# Refining a minibinder against an Hcp1 family effector

The target was a type VI secretion system effector of the Hcp1 family, from Planctomycetia.

Target sequence: MILLKLDGVTGDSQIPGYEDWIACTSCSWNIERTFSESAKAGTLDVNVGVAEIPPITLGKSFDVASVYLMQNAIAGGALGTAAQIHFLSTSGTEGTGAIYLEYKLFNPIVASWSISGDEDERPTEEVTLWYWKIWMQYYASTDGKNYVGKGNKGWDRTKNKSWDGK

Starting minibinder sequence: GDDSDEESEEAEKLRKKLFKELEKYAEKMDKLAEKLEKLVEEGDWGKTFWKILKKAIKIIDKAFPIHMKLAALQ

Co-folded model of the target and the binder:
């Protein structure tokens, strides 16, 4: 289960501890590094480019939050100060599942928004969020029941360096 | 940033005009959004919902070129 919190945006989640969060069906984020080669004087050099940190992409069904996202797409500014994305495991059968992955975004901006569906059906949508900073926290379990935070990584585009999420 | 005051003034004038256009689209979107919110809360995905949704998408499509022009003015 994937849940999104955007500052100032009310979703329709009824999950305990995640009331008014936005329910998502997918979330993807990739980090790629570009390698280039140059030929000079009969030698082959490999140049390591700057890491390309793309926007984060969320899939969801159309809900009340989609209306707020459409309004923001006109304004073009940040969706409040921050966003949080929580991935919940299904191992918690009696309550809310455990977090195994989370993201924090600083100054999220709608980079793209698309919708699909047939008339008389609830639409699905894909929204891509751009950001100035991103932070990720992984949670691991050795017994399949208890999860503890293990490591985190973050990136700050304004300084082209690591960010600790604070 | 003092060397291009005339160009800066022209760019700022155009920037204000473009933001004013976006404000008009935002006002239209706000009216559609109110209707969409109600239909979403009711779970009504019928013809009225899609008619309003398509109007909202058209407004977003009109706003996109304006954002591209604003980005070019930096």
């Amino acid at each position: 289960m994937i849940l999104l919190k955007l500052d100032g945006v009310t979703g329709d989640s009824q999950i305990p501890g995640y009331e008014d969060w936005i329910a998502c069906t997918s979330c993807s984020w990739n980090i790629e590094r570009t390698f280039s080669e140059s030929a000079k004087a009969g030698t082959l050099d490999v140049n390591v480019g700057v890491a390309e940190i793309p926007p984060i992409t969320l899939g969801k069904s159309f809900d009340v939050a989609s209306v707020y996202l459409m309004q923001n797409a006109i304004a073009g500014g940040a969706l409040g100060t921050a966003a949080q994305i929580h991935f919940l495991s299904t191992s918690g059968t009696e309550g809310t599942g455990a977090i195994y992955l989370e993201y924090k975004l600083f100054n999220p901006i709608v980079a793209s928004w698309s919708i699909s569906g047939d008339e008389d059906e609830r639409p699905t949508e894909e929204v891509t969020l751009w950001y100035w900073k991103i932070w990720m926290q992984y949670y691991a379990s050795t017994d399949g029941k208890n999860y503890v935070g293990k490591g985190n990584k973050g990136w700050d585009r304004t300084k082209n360096k690591s960010w600790d999420g604070k | 940033g003092d060397d291009s005051d005339e160009e800066s003034e022209e760019a700022e004038k155009l920037r204000k005009k473009l933001f004013k256009e976006l404000e008009k689209y935002a006002e239209k979107m706000d009216k559609l959004a109110e209707k969409l919110e109600k239909l979403v809360e009711e779970g009504d995905w019928g013809k009225t919902f899609w008619k309003i949704l398509k109007k909202a998408i058209k407004i977003i499509d009109k706003a996109f070129p304006i954002h591209m022009k604003l980005a070019a003015l930096q």

All structures and outcomes described here were predicted by computation, and none was measured in an experiment.

## The target's helical face and neighboring strand

The first variant changed binder Glu37 to Ile and came out ahead in the prediction. The glutamate, in the binder's first helix, had rested against target Val67, whereas isoleucine reached Val64 and Tyr68 as well. This largely nonpolar patch probably suited a branched hydrocarbon better than a charged carboxylate. The variant became the template, the best design so far and the one from which further variants were made.

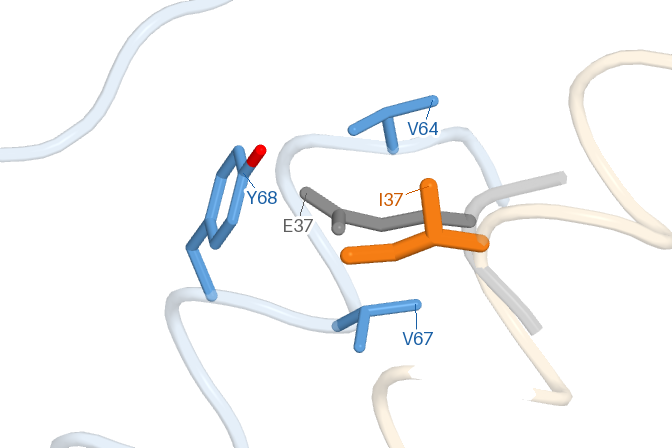
Binder Glu37 to Ile, with the old side chain in gray, the new one in orange, and target Val64, Val67 and Tyr68 in blue. Each close-up shows one of several predicted models, with close polar atoms joined by dashes; the text counts only contacts that most of the models share.

Mutating Ala26 to Ile, earlier in the same helix, was predicted to be neutral. Alanine had only grazed target Ile74, while isoleucine lay against both Ile74 and Ala75. However, binder Met29 lost its contact with target Met70, so a gain in one place may have been offset in another. The template kept Ala26.

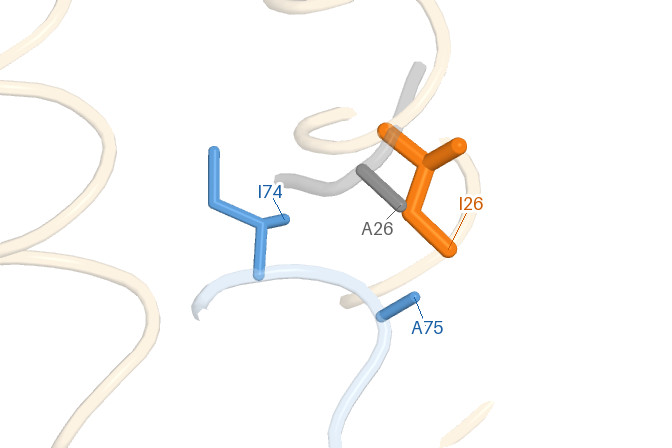
Binder Ala26 to Ile, beside target Ile74 and Ala75.

A variant combining Phe49 to Asp, Leu53 to Ala, Ala56 to Pro and Ala63 to Asn in the binder's second helix was far less likely to bind, by the model. In the template, Phe49 had met target Phe62 and Pro123, and Leu53 had met target Phe62, Met70 and Ile115. Ala56 had brushed target Met70, and Ala63 had sat against target Ile74.

The variant could not be placed reliably on the target and was dropped. A charge on a nonpolar surface, the loss of leucine's bulk and a helix-disrupting proline were all plausible causes, but no single mutation could be blamed.

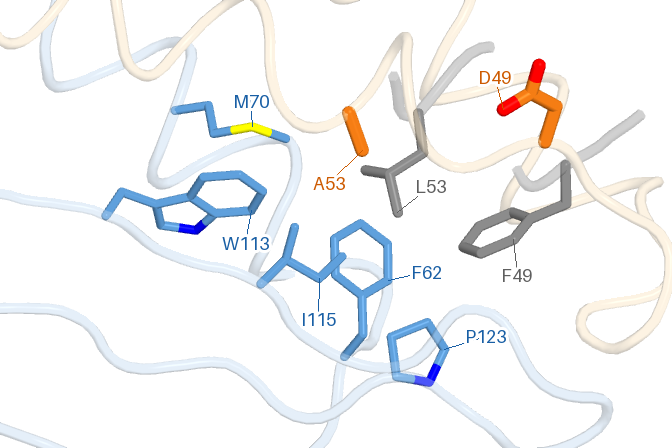
Binder Leu53 to Ala and Phe49 to Asp, with target Phe62, Met70, Trp113, Ile115 and Pro123.

Changing Leu36 to Val in the first helix was predicted to destabilize the complex greatly. Leucine had contacted target Val67, and valine touched both Val67 and Phe62. Elsewhere, binder Ile37 parted from target Tyr68, and binder Trp50 lost its hydrogen bond to the backbone of target Glu121. Leucine's particular shape may have helped seat the surrounding interface, a role that another nonpolar residue would not necessarily fill. Leu36 stayed.

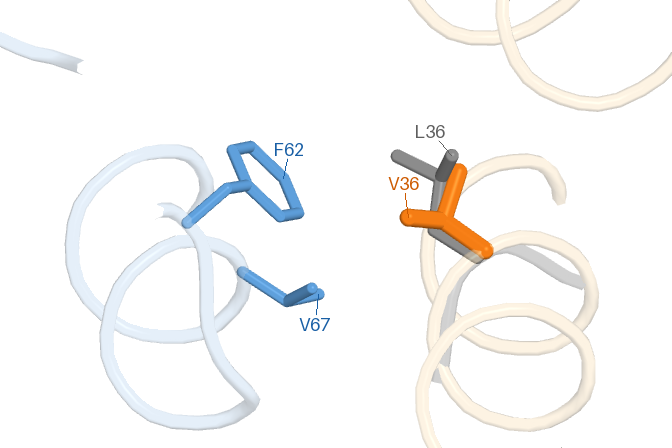
Binder Leu36 to Val, with target Phe62 and Val67.

With Ala26 to Ser, the binder came out about level with the template in the prediction. The small polar side chain only skimmed target Ile74 and Ala75, and binder Phe64 picked up a contact with target Ser112. Since neither serine nor isoleucine had mattered much, position 26 appeared to be a tolerant edge of the interface. Alanine was retained.

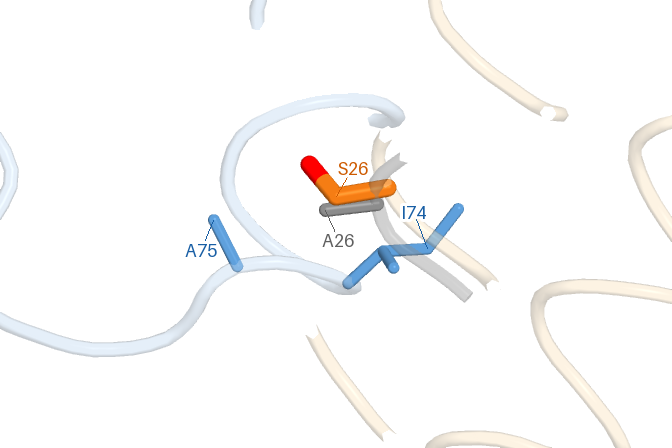
Binder Ala26 to Ser, near target Ile74 and Ala75.

The predicted effect of Ile57 to Ala, in the second helix, was positive. In the template, isoleucine had leaned on target Ile115, whereas alanine met target Trp113. Other binder residues gained contacts too: Trp50 with target Ile115, Leu53 with target Trp113, and Phe64 with target Ser112. A smaller side chain, and one well suited to helices, may have let the second helix settle more closely against the target's strand. This variant became the template, carrying Ile37 and Ala57.

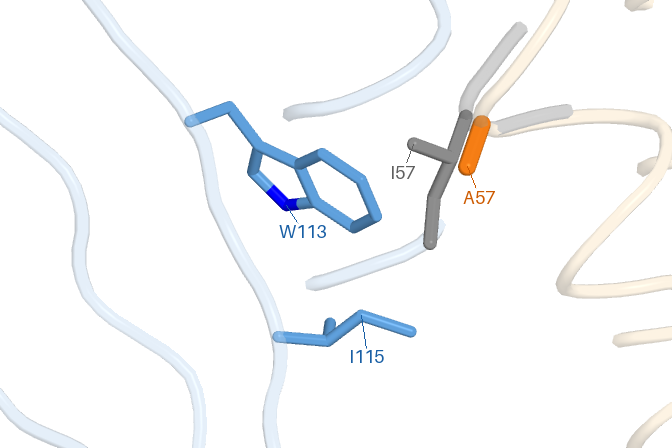
Binder Ile57 to Ala, with target Trp113 and Ile115.

## The target's acidic loop and the binder's outlying positions

Mutating Lys54 to Arg in the second helix left the binder about as likely to bind, by the model. Lysine had formed a salt bridge with target Glu119, which arginine scarcely touched despite having the same charge. Binder Trp45, Trp50 and Leu53 also lost contact with target Phe62, Ile115 and Trp113, respectively. These particular interactions therefore seemed dispensable. The template kept lysine.

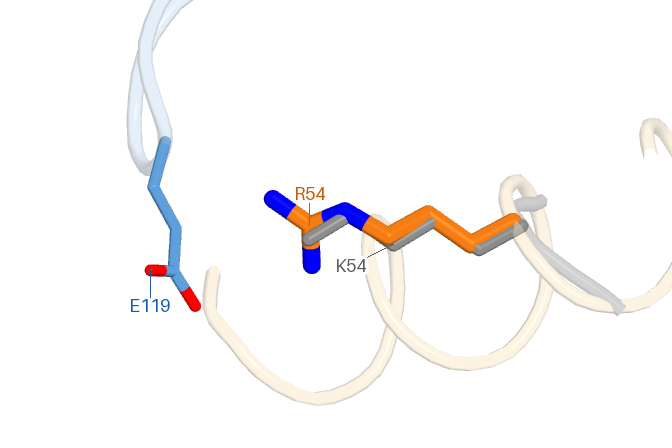
Binder Lys54 to Arg, beside target Glu119.

Asp61 to Gln, farther along that helix, was predicted to be harmless but no help. Neither side chain made a lasting contact with the target, which probably explained why removing the negative charge mattered so little. Binder Trp50 again slipped away from target Ile115 without an evident cost. The mutation was not carried forward.

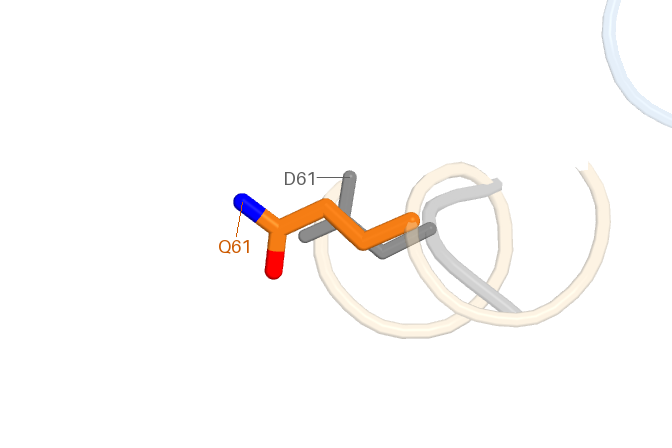
Binder Asp61 to Gln, with no target residue close enough to be drawn.

The next variant changed Ala11 to Val, early in the first helix, and its predicted effect was negligible. Both residues lacked any steady contact with the target. Binder Trp45 lost touch with target Phe62, and the salt bridge from binder Lys54 to target Glu119 disappeared, changes that the contacts at position 11 did not explain. The template was unchanged.

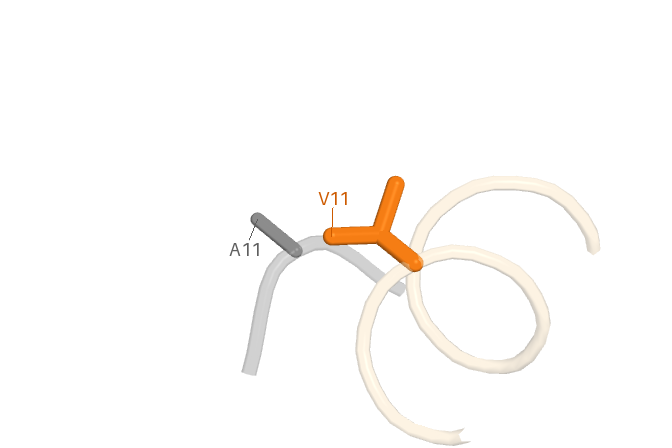
Binder Ala11 to Val, with no target residue within drawing range.

Changing Phe19 to Asn, also in the first helix, came out neither ahead nor behind in the prediction. Exchanging an aromatic ring for a small amide was a substantial chemical change, but neither group consistently engaged the target. The same binder Trp45 and Lys54 contacts vanished as in the preceding variant, again suggesting that they contributed little. Phe19 remained.

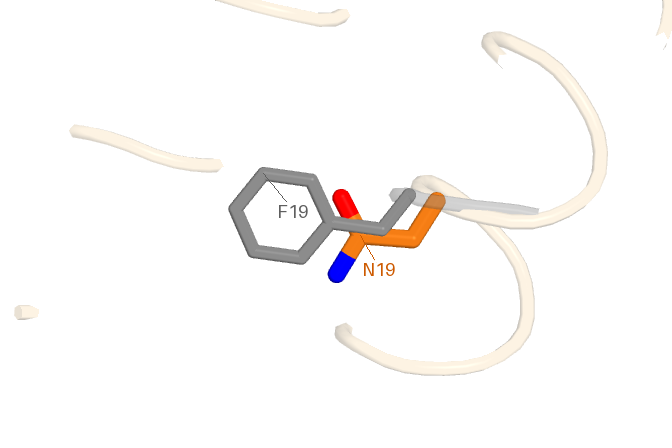
Binder Phe19 to Asn, with no target residue near enough to show.

## Around target Val67 and Gln71, and the binder's loop

Leu36 to Tyr was predicted to be very harmful. The template's leucine had rested on target Val67, but the variant gave no dependable bound arrangement from which to read new contacts. A rigid ring with a polar hydroxyl may have fitted this nonpolar site poorly. Together with the valine result, this suggested that the position was sensitive to both smaller and larger side chains. Leucine was kept.

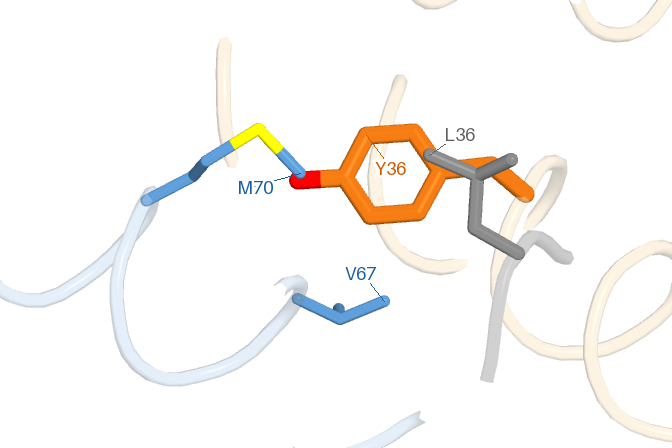
Binder Leu36 to Tyr, with target Val67 and Met70.

For Asp30 to Asn, in the first helix, the predicted effect was neutral. Both side chains formed a hydrogen bond with target Gln71, although the variant lost the contact between binder Leu53 and target Trp113. Glutamine's amide can pair with a carboxylate or another amide, so the negative charge was apparently unnecessary. The template continued with Asp30.

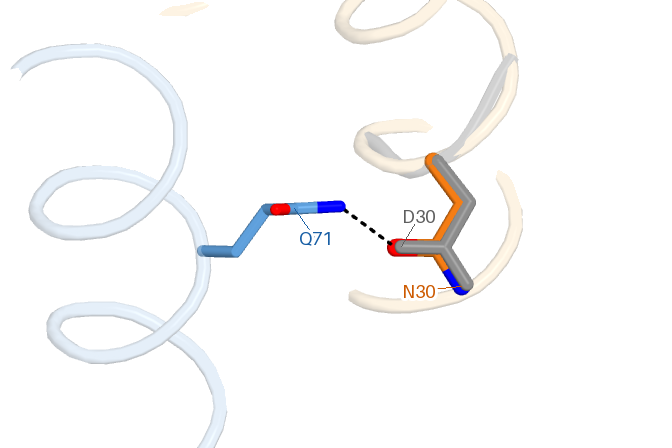
Binder Asp30 to Asn, beside target Gln71.

Made together, Met29 to Phe, Asp30 to Phe, Leu36 to Met and Trp45 to Leu came out far behind in the prediction. In the first helix, Met29 had touched target Met70, Gln71 and Ile74, Asp30 had hydrogen-bonded to target Gln71, and Leu36 had met target Val67. Trp45, in the loop between the binder's helices, had engaged target Phe62 and the stretch from Asp120 to Pro123.

No trustworthy complex emerged, and the variant was discarded. Crowding near target Gln71, a poor fit at position 36 or the loss of the tryptophan ring could each have contributed.

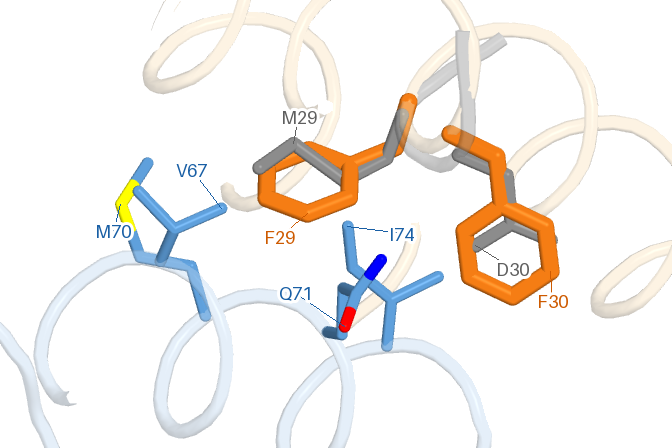
Binder Met29 to Phe and Asp30 to Phe, with target Val67, Met70, Gln71 and Ile74.

Another variant joined Leu36 to Tyr with the second-helix mutations Lys47 to Asn, Ile60 to Leu and His67 to Tyr, and was predicted to destabilize the complex severely. Leu36 had contacted target Val67, Lys47 had grazed target Asp120, and Ile60 had nestled against target Met70, Ile74 and Trp113. His67 had hydrogen-bonded to the backbone of target Ile74.

The variant's position on the target was uncertain, and it was not adopted. Tyr36 alone had already produced a similarly large setback, so little could be learned about the other three mutations.

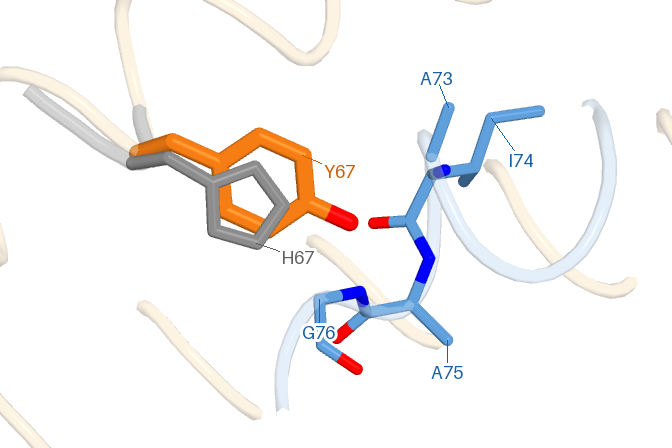
Binder His67 to Tyr, with the variant laid onto the template's pose near target Ala73, Ile74, Ala75 and Gly76.

On its own, Trp45 to Lys made the binder much less likely to bind, by the model. The tryptophan had lain against target Phe62, Glu121, Arg122 and Pro123, while its backbone hydrogen-bonded to that of target Asp120. With lysine, the model found no convincing placement. Although a positive charge might have seemed suited to this acidic loop, a slender, flexible chain probably could not replace the broad packing surface of the ring. Trp45 stayed in the template.

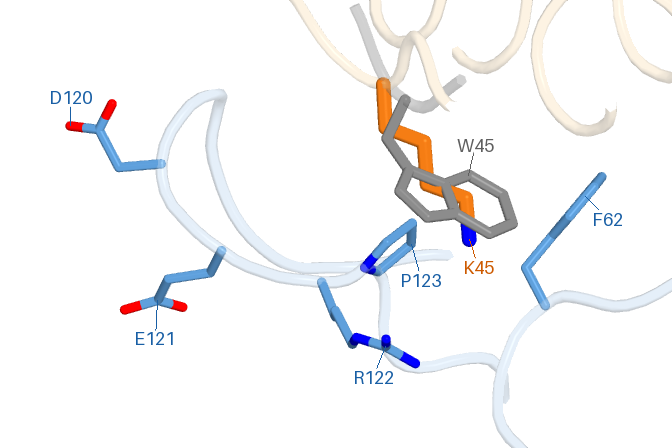
Binder Trp45 to Lys, with target Phe62, Asp120, Glu121, Arg122 and Pro123.

## The surface around target Ala111, Trp113 and Met70

Mutating Phe64 to Met in the second helix made no appreciable difference to the prediction. Phenylalanine had touched target Ala73, Ala111 and Ser112, of which methionine retained only Ala111. Binder Trp45 also lost target Phe62, and binder Leu53 lost target Trp113. The aromatic ring thus appeared optional here, but with nothing gained, the template kept Phe64.

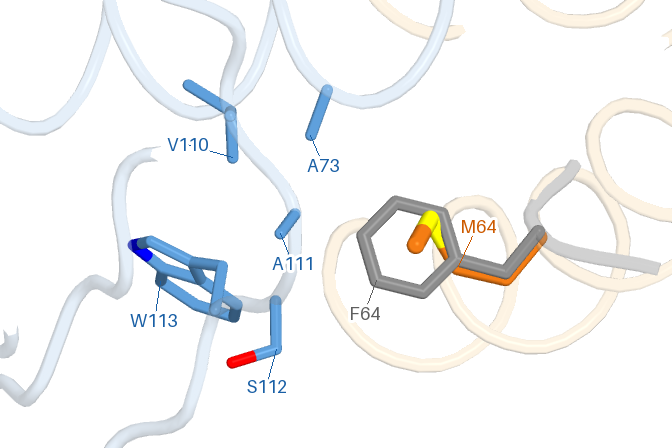
Binder Phe64 to Met, with target Ala73, Val110, Ala111, Ser112 and Trp113.

The predicted effect of Leu36 to Phe was negative, though less so than that of valine or tyrosine. The ring reached target Phe62 and Met70 in addition to Val67, and binder Trp45, Phe64 and His67 gained packing against target Asp120, Val110 and Ile109, respectively. In exchange, binder Ala33 left target Gln71, binder Trp50 lost its hydrogen bond to the backbone of target Glu121, and binder Lys54 lost its salt bridge.

The Trp50 hydrogen bond had also vanished with valine, hinting that leucine held the binder in an alignment that added contacts could not make up for. Leu36 was again retained.

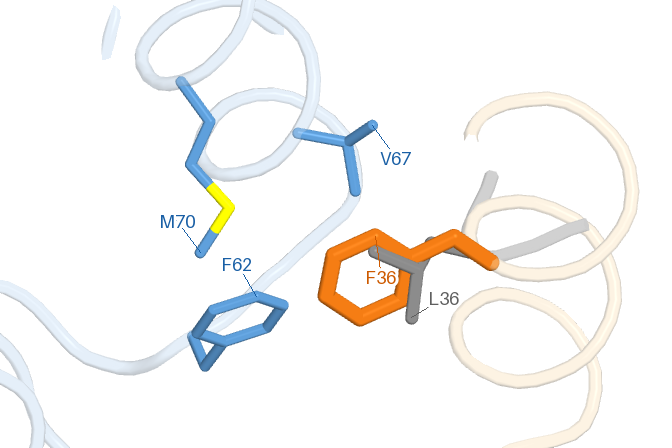
Binder Leu36 to Phe, with target Phe62, Val67 and Met70.

The combination of Leu14 to Arg, Lys31 to Val, Ile59 to Leu and Ile60 to Val was predicted to be helpful. Positions 14 and 31, in the first helix, had no persistent target contact before or after. In the second helix, Leu59 only brushed target Ile74, where isoleucine had packed against it, and Val60 preserved the contacts with target Met70, Ile74 and Trp113. Binder Leu53 lost its contact with target Trp113.

These contacts did not explain the improvement, and no mutation could be credited individually. All four were carried into the template.

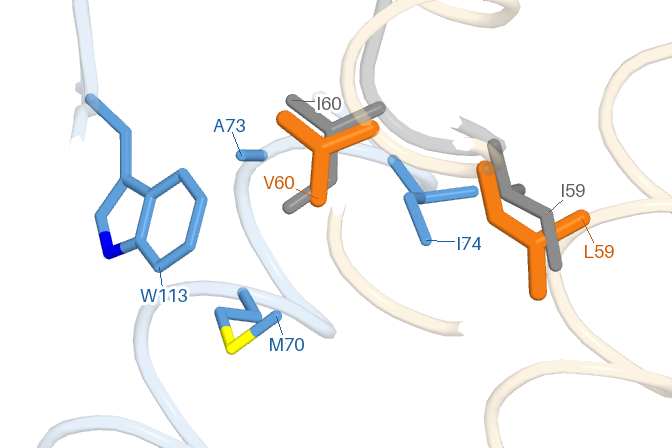
Binder Ile60 to Val and Ile59 to Leu, with target Met70, Ala73, Ile74 and Trp113.

## The interface as a whole

That template was the best design overall and was far more likely to bind than the starting minibinder, by the model. It carried Leu14 to Arg, Lys31 to Val, Glu37 to Ile, Ile57 to Ala, Ile59 to Leu and Ile60 to Val, and its interface was predicted with confidence.

Final minibinder sequence: GDDSDEESEEAEKRRKKLFKELEKYAEKMDVLAEKLIKLVEEGDWGKTFWKILKKAAKLVDKAFPIHMKLAALQ

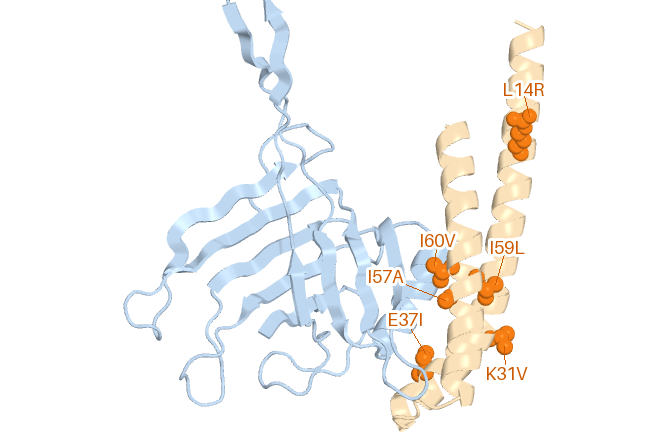
The whole final complex, with the target in pale blue, the binder in pale orange, and side chains that differ from the start as orange spheres.

Against the target's helical face, the predictions favored nonpolar side chains of well-matched shape: isoleucine over glutamate at binder position 37, and leucine over valine, phenylalanine or tyrosine at 36. Against the target's strand they favored a small alanine at 57, and against its acidic loop a broad tryptophan at 45. Either aspartate or asparagine at 30 served as a hydrogen-bond partner for target Gln71.

Binder Met29, Ala33, Val40, Phe49, Trp50, Leu53, Val60 and Ala63 supplied further packing, while Trp50 and His67 hydrogen-bonded to the target's backbone, although none of these positions was varied alone. Positions 11, 19, 26, 54, 61 and 64 tolerated the mutations tried without benefiting. The predictions argued against resizing Leu36, replacing Trp45 with lysine, or combining polar substitutions, lost bulk and a proline on the contact face of the second helix.